The target is a RelE/ParE family toxin from a type II toxin-antitoxin system of Thermus, possibly a single domain of the full protein.

Target sequence: MSSAPSSWTIRRKPSFAKDLKRLAKSLYKSDRQREEFLKVLFSFVEVLERHGPSSPLLDAEVMTGGLAPEGHKLYKFYLRPPHTRGASGQMRVLALVNETDQTVDLLMAYTHADYPKQPHPREIRERIEEGGDR

The site spans a helical stretch from Val40 to His51, the segment from Ser55 to Asp59, and a region from Tyr78 to Gln90 that includes the positively charged Arg80 and Arg85. The binder is a 76-residue minibinder with three helices. Helix 2 runs across the site, helix 1 forms salt bridges to those two arginines, and helix 3 lies over the target's His51 and Pro56.

Starting design: QALSDEEKEEIARQVLAAAREADRPAIEEGLSPADERLYVNNAALLLIHQLASSRGLSPEEADEIARRVKRLYDAQ

Predicted structure:
Amino acid sequence: MSSAPSSWTIRRKPSFAKDLKRLAKSLYKSDRQREEFLKVLFSFVEVLERHGPSSPLLDAEVMTGGLAPEGHKLYKFYLRPPHTRGASGQMRVLALVNETDQTVDLLMAYTHADYPKQPHPREIRERIEEGGDR
Amino acid sequence: QALSDEEKEEIARQVLAAAREADRPAIEEGLSPADERLYVNNAALLLIHQLASSRGLSPEEADEIARRVKRLYDAQ
């Protein structure tokens, strides 16, 4: 690709937005800490947008196992919500990435307090198939 | 206004030191190696992103600083 920078299109599934709302309420009791949490998520989205999902600024794993539709990769991003410890500090964001189109669909956000390992493949598939606003 | 290799390396050292300091209370209480890496990487992400915004760094420069931070972290 050329030397000209290109940005990525970041889309949020409706259920992803619900996940963030749920996490903000379950992790924090104060509006100030919830704002700090949202700032972390905003910075994460800006890095995805300006740098792409493979940026060294991000910690990510490409998930195998056949869940990603053709032409897509399923990424798991590793985040730490502020003011958290233990399982609540082990946040994951699942995203569907199309490198050809340079798009990222944010599917699911969770912590290991929600899922000790990982959501069931059926839940992930439902998020992939969810009709998205944006 | 491109940063030299020496400047990128110095910024990376400063970012790593600041990231460790931001998490010092948690580190002193004891973290698993995986949690420590996650905490340090998350703090470094935020610092580099903030620095890139305030100093007008290109995504390529910010990515290079991030690579240097991770290398410095792994060398310890």

All structures and binding effects described here are computational predictions, not measurements. Each trial edits the binder and is compared with the parent, the best design so far.

## Trial 1: N42E/L45V/D63N

In helix 2, Asn42 rests against the target's Arg80 and hydrogen-bonds to its backbone, while Leu45 contacts the target's Leu57 and Leu58. Asp63, in helix 3, hydrogen-bonds to the target's His51 and Ser55 and touches Pro56. The variant is predicted to bind much more weakly, and no reliable complex emerges. Losing an amide donor, hydrophobic reach or a negative charge could each be responsible.

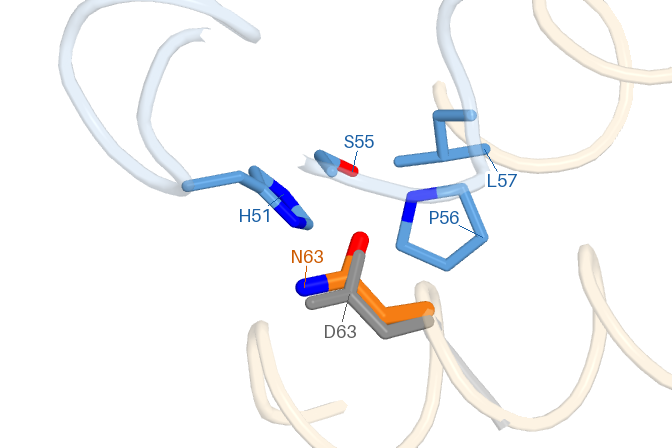
D63N, overlaid on the parent's pose near the target's His51, Ser55, Pro56 and Leu57, with the old side chain gray, the new one orange and target residues blue. Only one of the repeated predictions is pictured each time, with dashes for its possible hydrogen bonds; a bond that most other predictions lack is treated as absent in the text.

## Trial 2: A66Y

Ala66, in helix 3, sits against the target's Pro56 and Leu57. Tyrosine underperforms badly in silico, leaving the binder's placement uncertain. The helix probably lies too close to this loop to admit an aromatic ring.

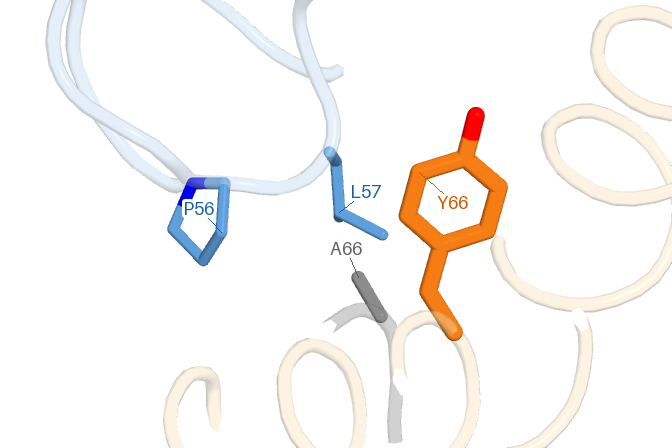
A66Y beside the target's Pro56 and Leu57.

## Trial 3: Y39W/D63N/A66K

Tyr39, in helix 2, leans on the target's Arg80 and hydrogen-bonds to the Thr84 backbone. Asp63 and Ala66 flank the target's Pro56. This combination is a far poorer predicted binder and has no dependable pose. Lysine may crowd position 66, as tyrosine seems to, though the lost hydroxyl at 39 and charge at 63 may also count.

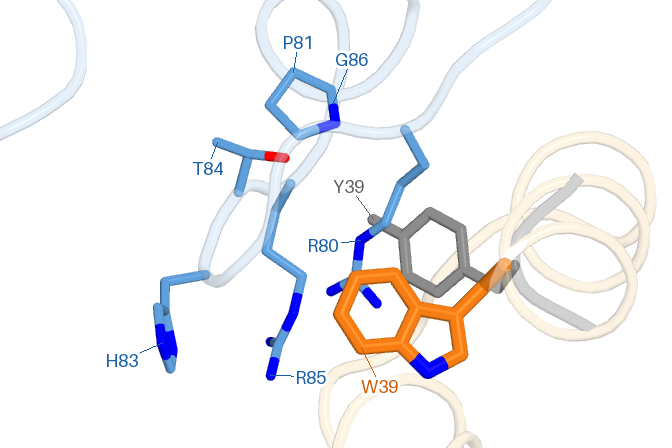
Y39W, overlaid on the parent's pose near the target's Arg80, Thr84 and Arg85.

## Trial 4: A52S

Ala52, in helix 2, has no stable contact with the target. Serine is predicted to improve binding, and the variant becomes the parent. Ser52 makes no stable contact either, but elsewhere the binder's Ala26 now meets the target's Arg85, and the binder's Leu38 reaches Gln90. A subtle shift in how the binder sits might explain the gain.

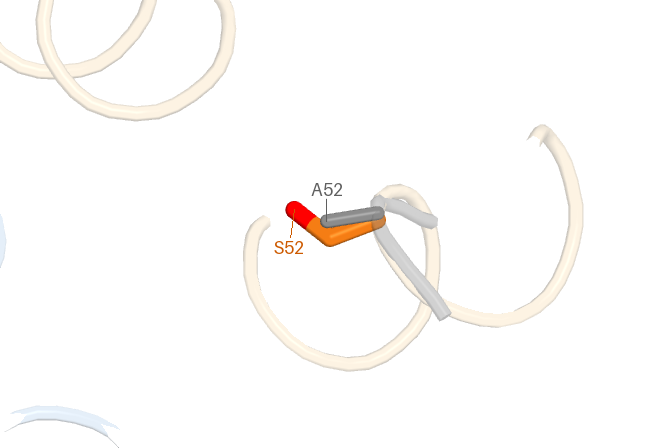
A52S, with no target residue near enough to show.

## Trial 5: L38V

Leu38, in helix 2, nestles among the target's Tyr78, Leu79, Arg80 and Gln90. Shortening it is expected to hurt considerably. Val38 retains only Tyr78, and although the binder's Asn42 picks up the target's Leu79, the Ala26 contact with Arg85 and the Tyr39 hydrogen bond disappear. Valine probably lacks the reach to fill this patch.

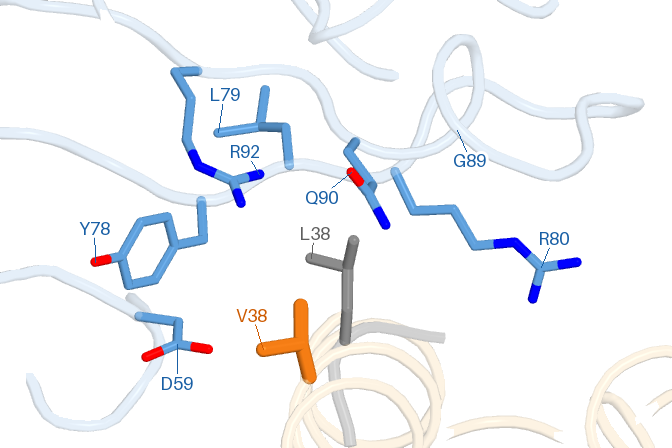
L38V among the target's Tyr78, Leu79, Arg80 and Gln90.

## Trial 6: E6A

Glu6, in helix 1, makes no lasting contact with the target. Predicted binding is essentially unchanged, so the parent stays. Alanine is equally uninvolved, as suits a position away from the interface.

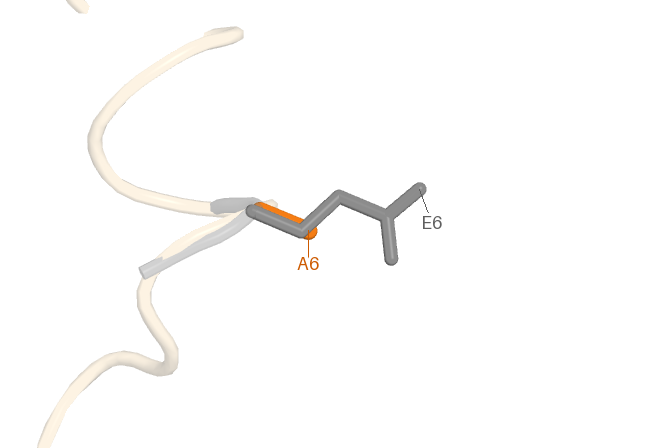
E6A, with no target residue in range.

## Trial 7: L38M/A66Q

Leu38 covers the patch around the target's Tyr78, and Ala66 faces the target's Pro56 and Leu57. The pair is predicted to impair binding severely, with no trustworthy docking. Glutamine may be too large for position 66, and flexible methionine may not reproduce leucine's branched shape. Their effects cannot be separated.

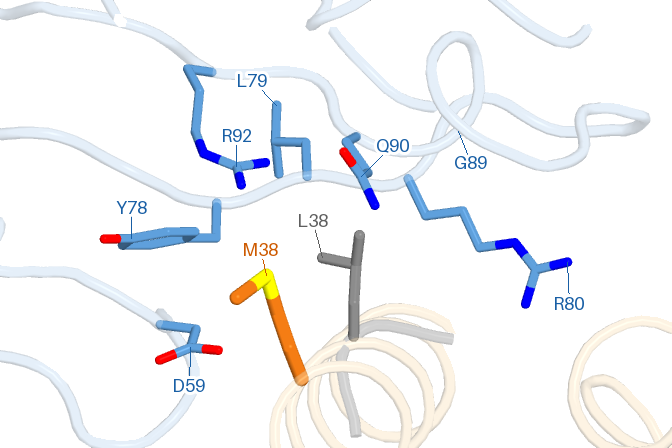
L38M near the target's Tyr78, Leu79, Arg80 and Gln90.

## Trial 8: D35Q/S58T/P59V

Asp35, in helix 2, touches and hydrogen-bonds to the target's Gln90. The binder's Ser58, in the loop before helix 3, has no regular partner, and its Pro59 rests on the target's His51. The variant outperforms the parent in silico, and all three edits carry forward.

Gln35 only grazes the target's Gly86 and Gln90, and Thr58 brushes Arg50. Val59 contacts both Arg50 and His51, while the binder's Ser52 gains a hydrogen bond to Arg50. Closer engagement of this arginine is a plausible reason, though this trial cannot credit any one edit.

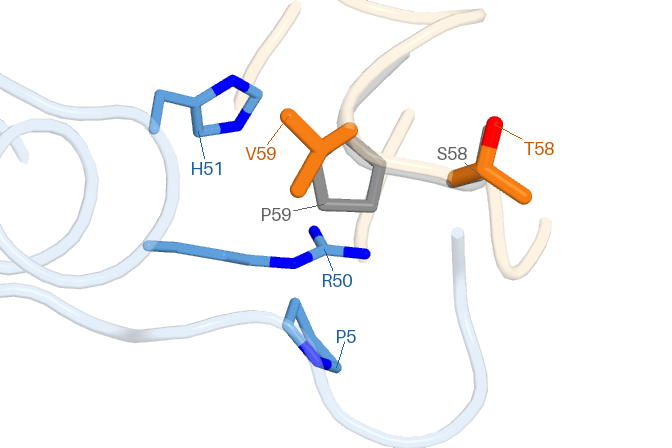
P59V and S58T near the target's Arg50 and His51.

## Trial 9: D74A

Asp74, late in helix 3, has no steady partner on the target. The variant performs about like the parent in silico and is not kept. Ala74 also stays clear of the target. The binder's Leu38 loses its Arg80 contact and Tyr39 its bond to Thr84, apparently at little cost.

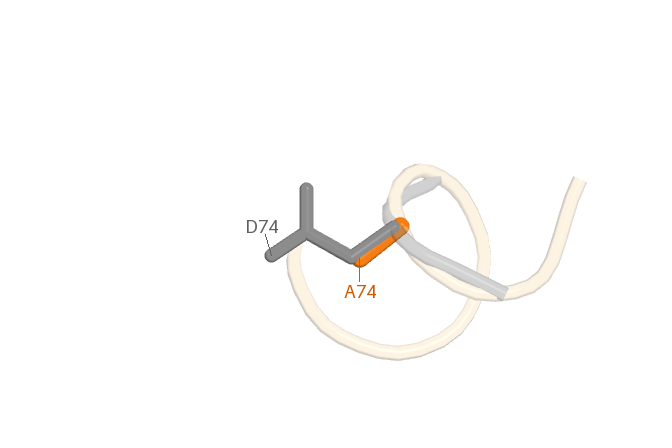
D74A, with no target residue close by.

## Trial 10: L45V/T58E/D63N

The binder's Leu45 currently touches the target's Val47, Leu57 and Leu58. Its Thr58 skims Arg50, and its Asp63 bonds to His51 and Ser55 beside Pro56. Together the edits are expected to hurt a great deal. Val45 keeps only the target's Leu57, whereas Glu58 still skims Arg50 and Asn63 preserves the aspartate's contacts. A shorter side chain at 45 or the altered charges could account for the drop.

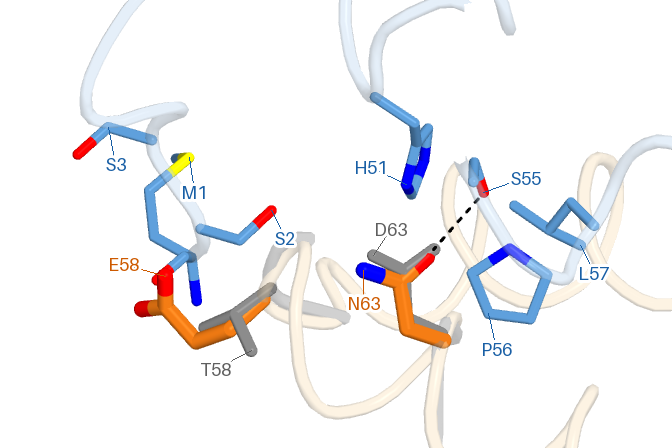
D63N and T58E, with the target's His51, Ser55, Pro56 and N-terminal residues.

## Trial 11: A26D

Ala26, in helix 1, lies near the target's Arg85 without consistently touching it in this parent. With aspartate, the design is predicted to bind far more weakly. Asp26 makes only glancing contact with the target's Arg80, Thr84 and Arg85. The binder's Lys70 regains a salt bridge to the target's Asp59, but Leu38 loses Gln90 and Tyr39 loses its hydrogen bond. A carboxylate here may give up hydration without securing an arginine partner.

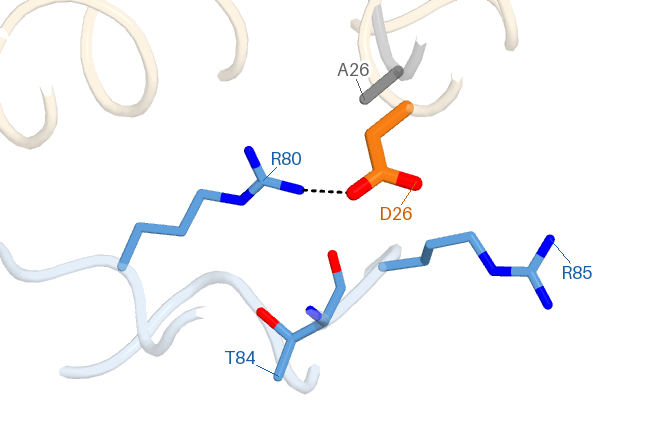
A26D near the target's Arg80, Thr84 and Arg85.

## Trial 12: V59P

Val59, at the start of helix 3, lies against the target's Arg50 and His51. Restoring proline gives a much poorer predicted binder. Pro59 touches only His51, and the Ser52 bond to Arg50 vanishes. The binder's Leu45 also loses the target's Leu58, and its His49 loses Val47. This reversion isolates valine's value in the present parent, where it probably helps seat the neighbouring helix 2 as well.

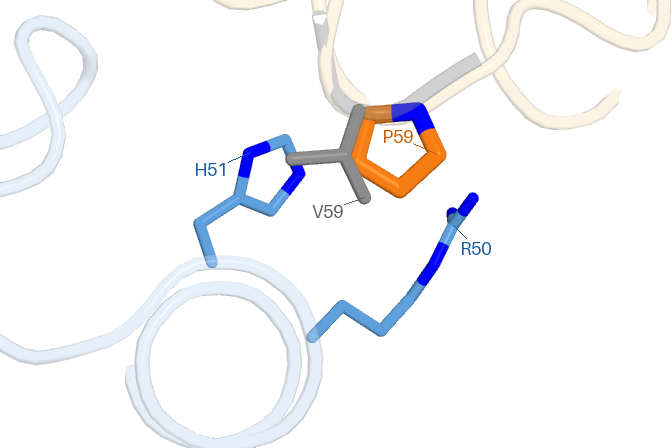
V59P beside the target's Arg50 and His51.

## Trial 13: R20F/L45M

Arg20, in helix 1, makes no sustained target contact, while Leu45 meets the target's Val47, Leu57 and Leu58. The variant is predicted to bind more tightly and becomes the parent, with both edits retained. Phe20 stays off the target, Met45 holds only Leu57, and the binder's Asn41 settles against the target's Asp59. These contacts do not readily explain the gain, which could come from either edit.

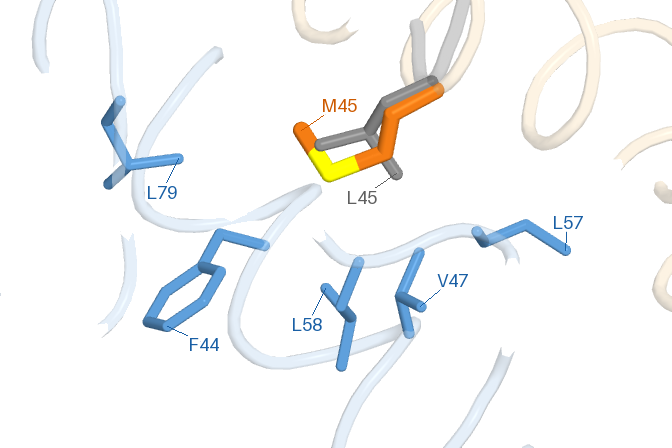
L45M near the target's Phe44, Val47, Leu57, Leu58 and Leu79.

## Trial 14: L38W/L57D/K70I

Leu38 occupies the patch around the target's Tyr78. The binder's own Leu57, in a loop, hydrogen-bonds through its backbone to the target's Arg50. Lys70, in helix 3, bonds to the backbone of the target's Pro56 and Leu58. In silico the variant falls far below the parent, and its binding mode is unresolved. Tryptophan may overfill the patch, aspartate may disturb the loop, and isoleucine cannot supply lysine's side-chain hydrogen bonds.

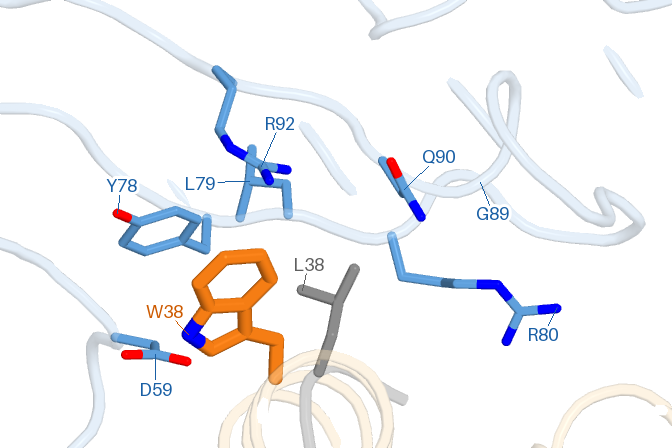
L38W among the target's Tyr78, Leu79, Arg80 and Gln90.

## Trial 15: A26F/M45I

Ala26 now touches the target's Arg85, and Met45 rests on the target's Leu57. These edits are predicted to impair binding sharply. Phe26 reaches His83 as well as Arg85, and Ile45 keeps Leu57. The binder's Asn42 gains contacts with the target's Tyr78 and Leu79, but Asn41 lets go of Asp59 entirely. Bulk at 26 or branching close to the backbone at 45 may displace helix 2.

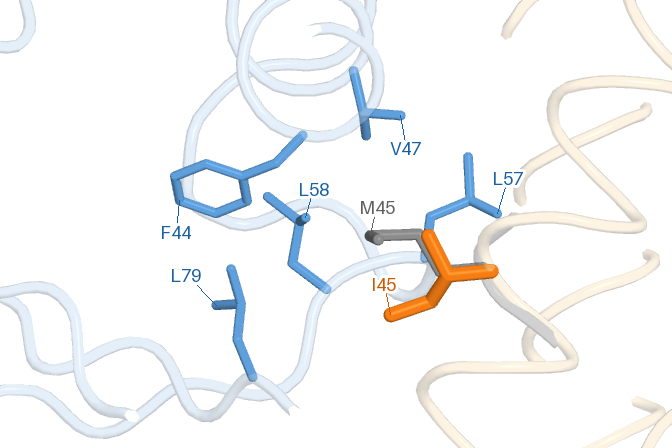
M45I near the target's Phe44, Val47, Leu57, Leu58 and Leu79.

## Trial 16: Y39Q/N42Y

Tyr39 and Asn42 both lie against the target's Arg80, bonding to the backbones of Thr84 and Arg80 respectively. The variant underperforms in silico. Gln39 touches and hydrogen-bonds to Arg80, and Tyr42 spreads across the target's Val40, Leu79 and Arg80. Some other contacts appear, but the binder's Leu38 loses Leu79 and Gln90, and Ser52 loses Arg50. The added packing seemingly fails to repay these losses and the two original backbone bonds.

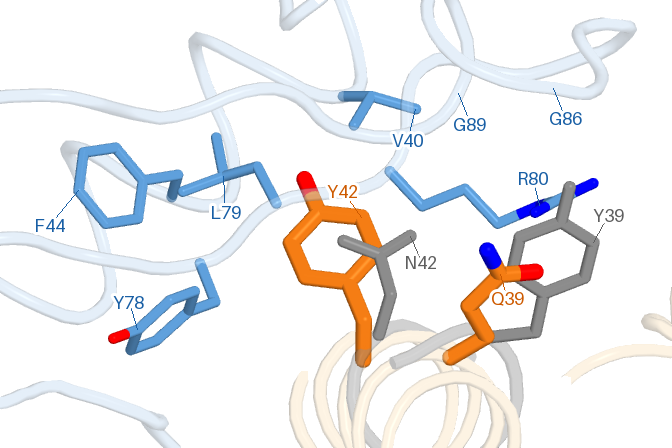
N42Y and Y39Q near the target's Val40, Leu79 and Arg80.

## Trial 17: L38N/M45L/K70E

Leu38 sits in the patch around the target's Tyr78, Met45 contacts the target's Leu57, and Lys70 bonds to the backbone on either side of that leucine. Much weaker binding is predicted, with no convincing complex. Asparagine makes a hydrophobic contact polar, and glutamate replaces a hydrogen-bond donor with a negative charge near the target's Asp59. Both seem likelier causes than Leu45, which earlier parents accommodate.

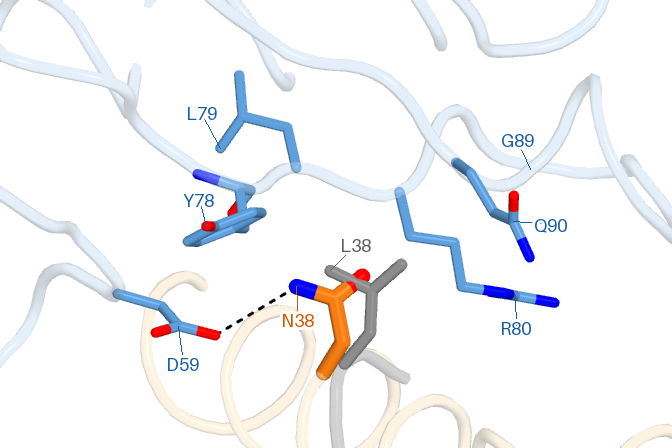
L38N near the target's Tyr78, Leu79, Arg80 and Gln90.

## The best design

The trial 13 variant is the best overall. It carries R20F/D35Q/L45M/A52S/S58T/P59V and is a far better predicted binder than the start, with a confidently modelled interface.

Final design: QALSDEEKEEIARQVLAAAFEADRPAIEEGLSPAQERLYVNNAAMLLIHQLSSSRGLTVEEADEIARRVKRLYDAQ

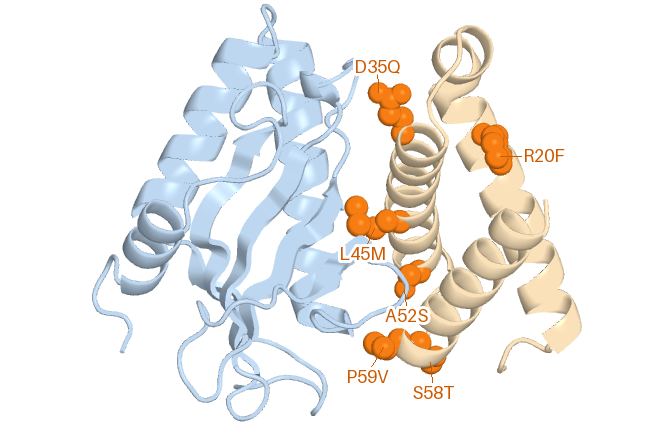
The final complex, with the target pale blue, the binder pale orange and side chains that differ from the start as orange spheres.

## What this target wants

The predictions favor leucine at binder position 38, against the target's Tyr78, Leu79, Arg80 and Gln90, and alanine at 66, against its Pro56 and Leu57. At 59 they favor valine over proline, covering the target's Arg50 and His51, with the binder's Ser52 also bonding to Arg50. Position 45 appears to suit methionine or leucine against the target's Leu57, while the binder's Leu46, Ile48 and His49 extend the contact along helix 2.

The favored design also keeps its polar partners. The binder's Asp23 and Glu29 pair with the target's Arg80 and Arg85, Asn41 with Asp59, and Asp63 with His51 and Ser55. Its Tyr39, Asn42 and Lys70 hydrogen-bond to the target's backbone. None of these is tested alone, so their individual importance is uncertain.

The clearest substitutions to avoid, each predicted to be very costly alone, are valine at 38, tyrosine at 66, aspartate at 26 and proline at 59. Combined edits also caution against other replacements for Leu38, larger residues at 26 or 66, and valine or isoleucine at 45. Positions 6 and 74 tolerate alanine. Overall, the predictions favor side chains sized to fit the site over added bulk or extra charge aimed at its arginines.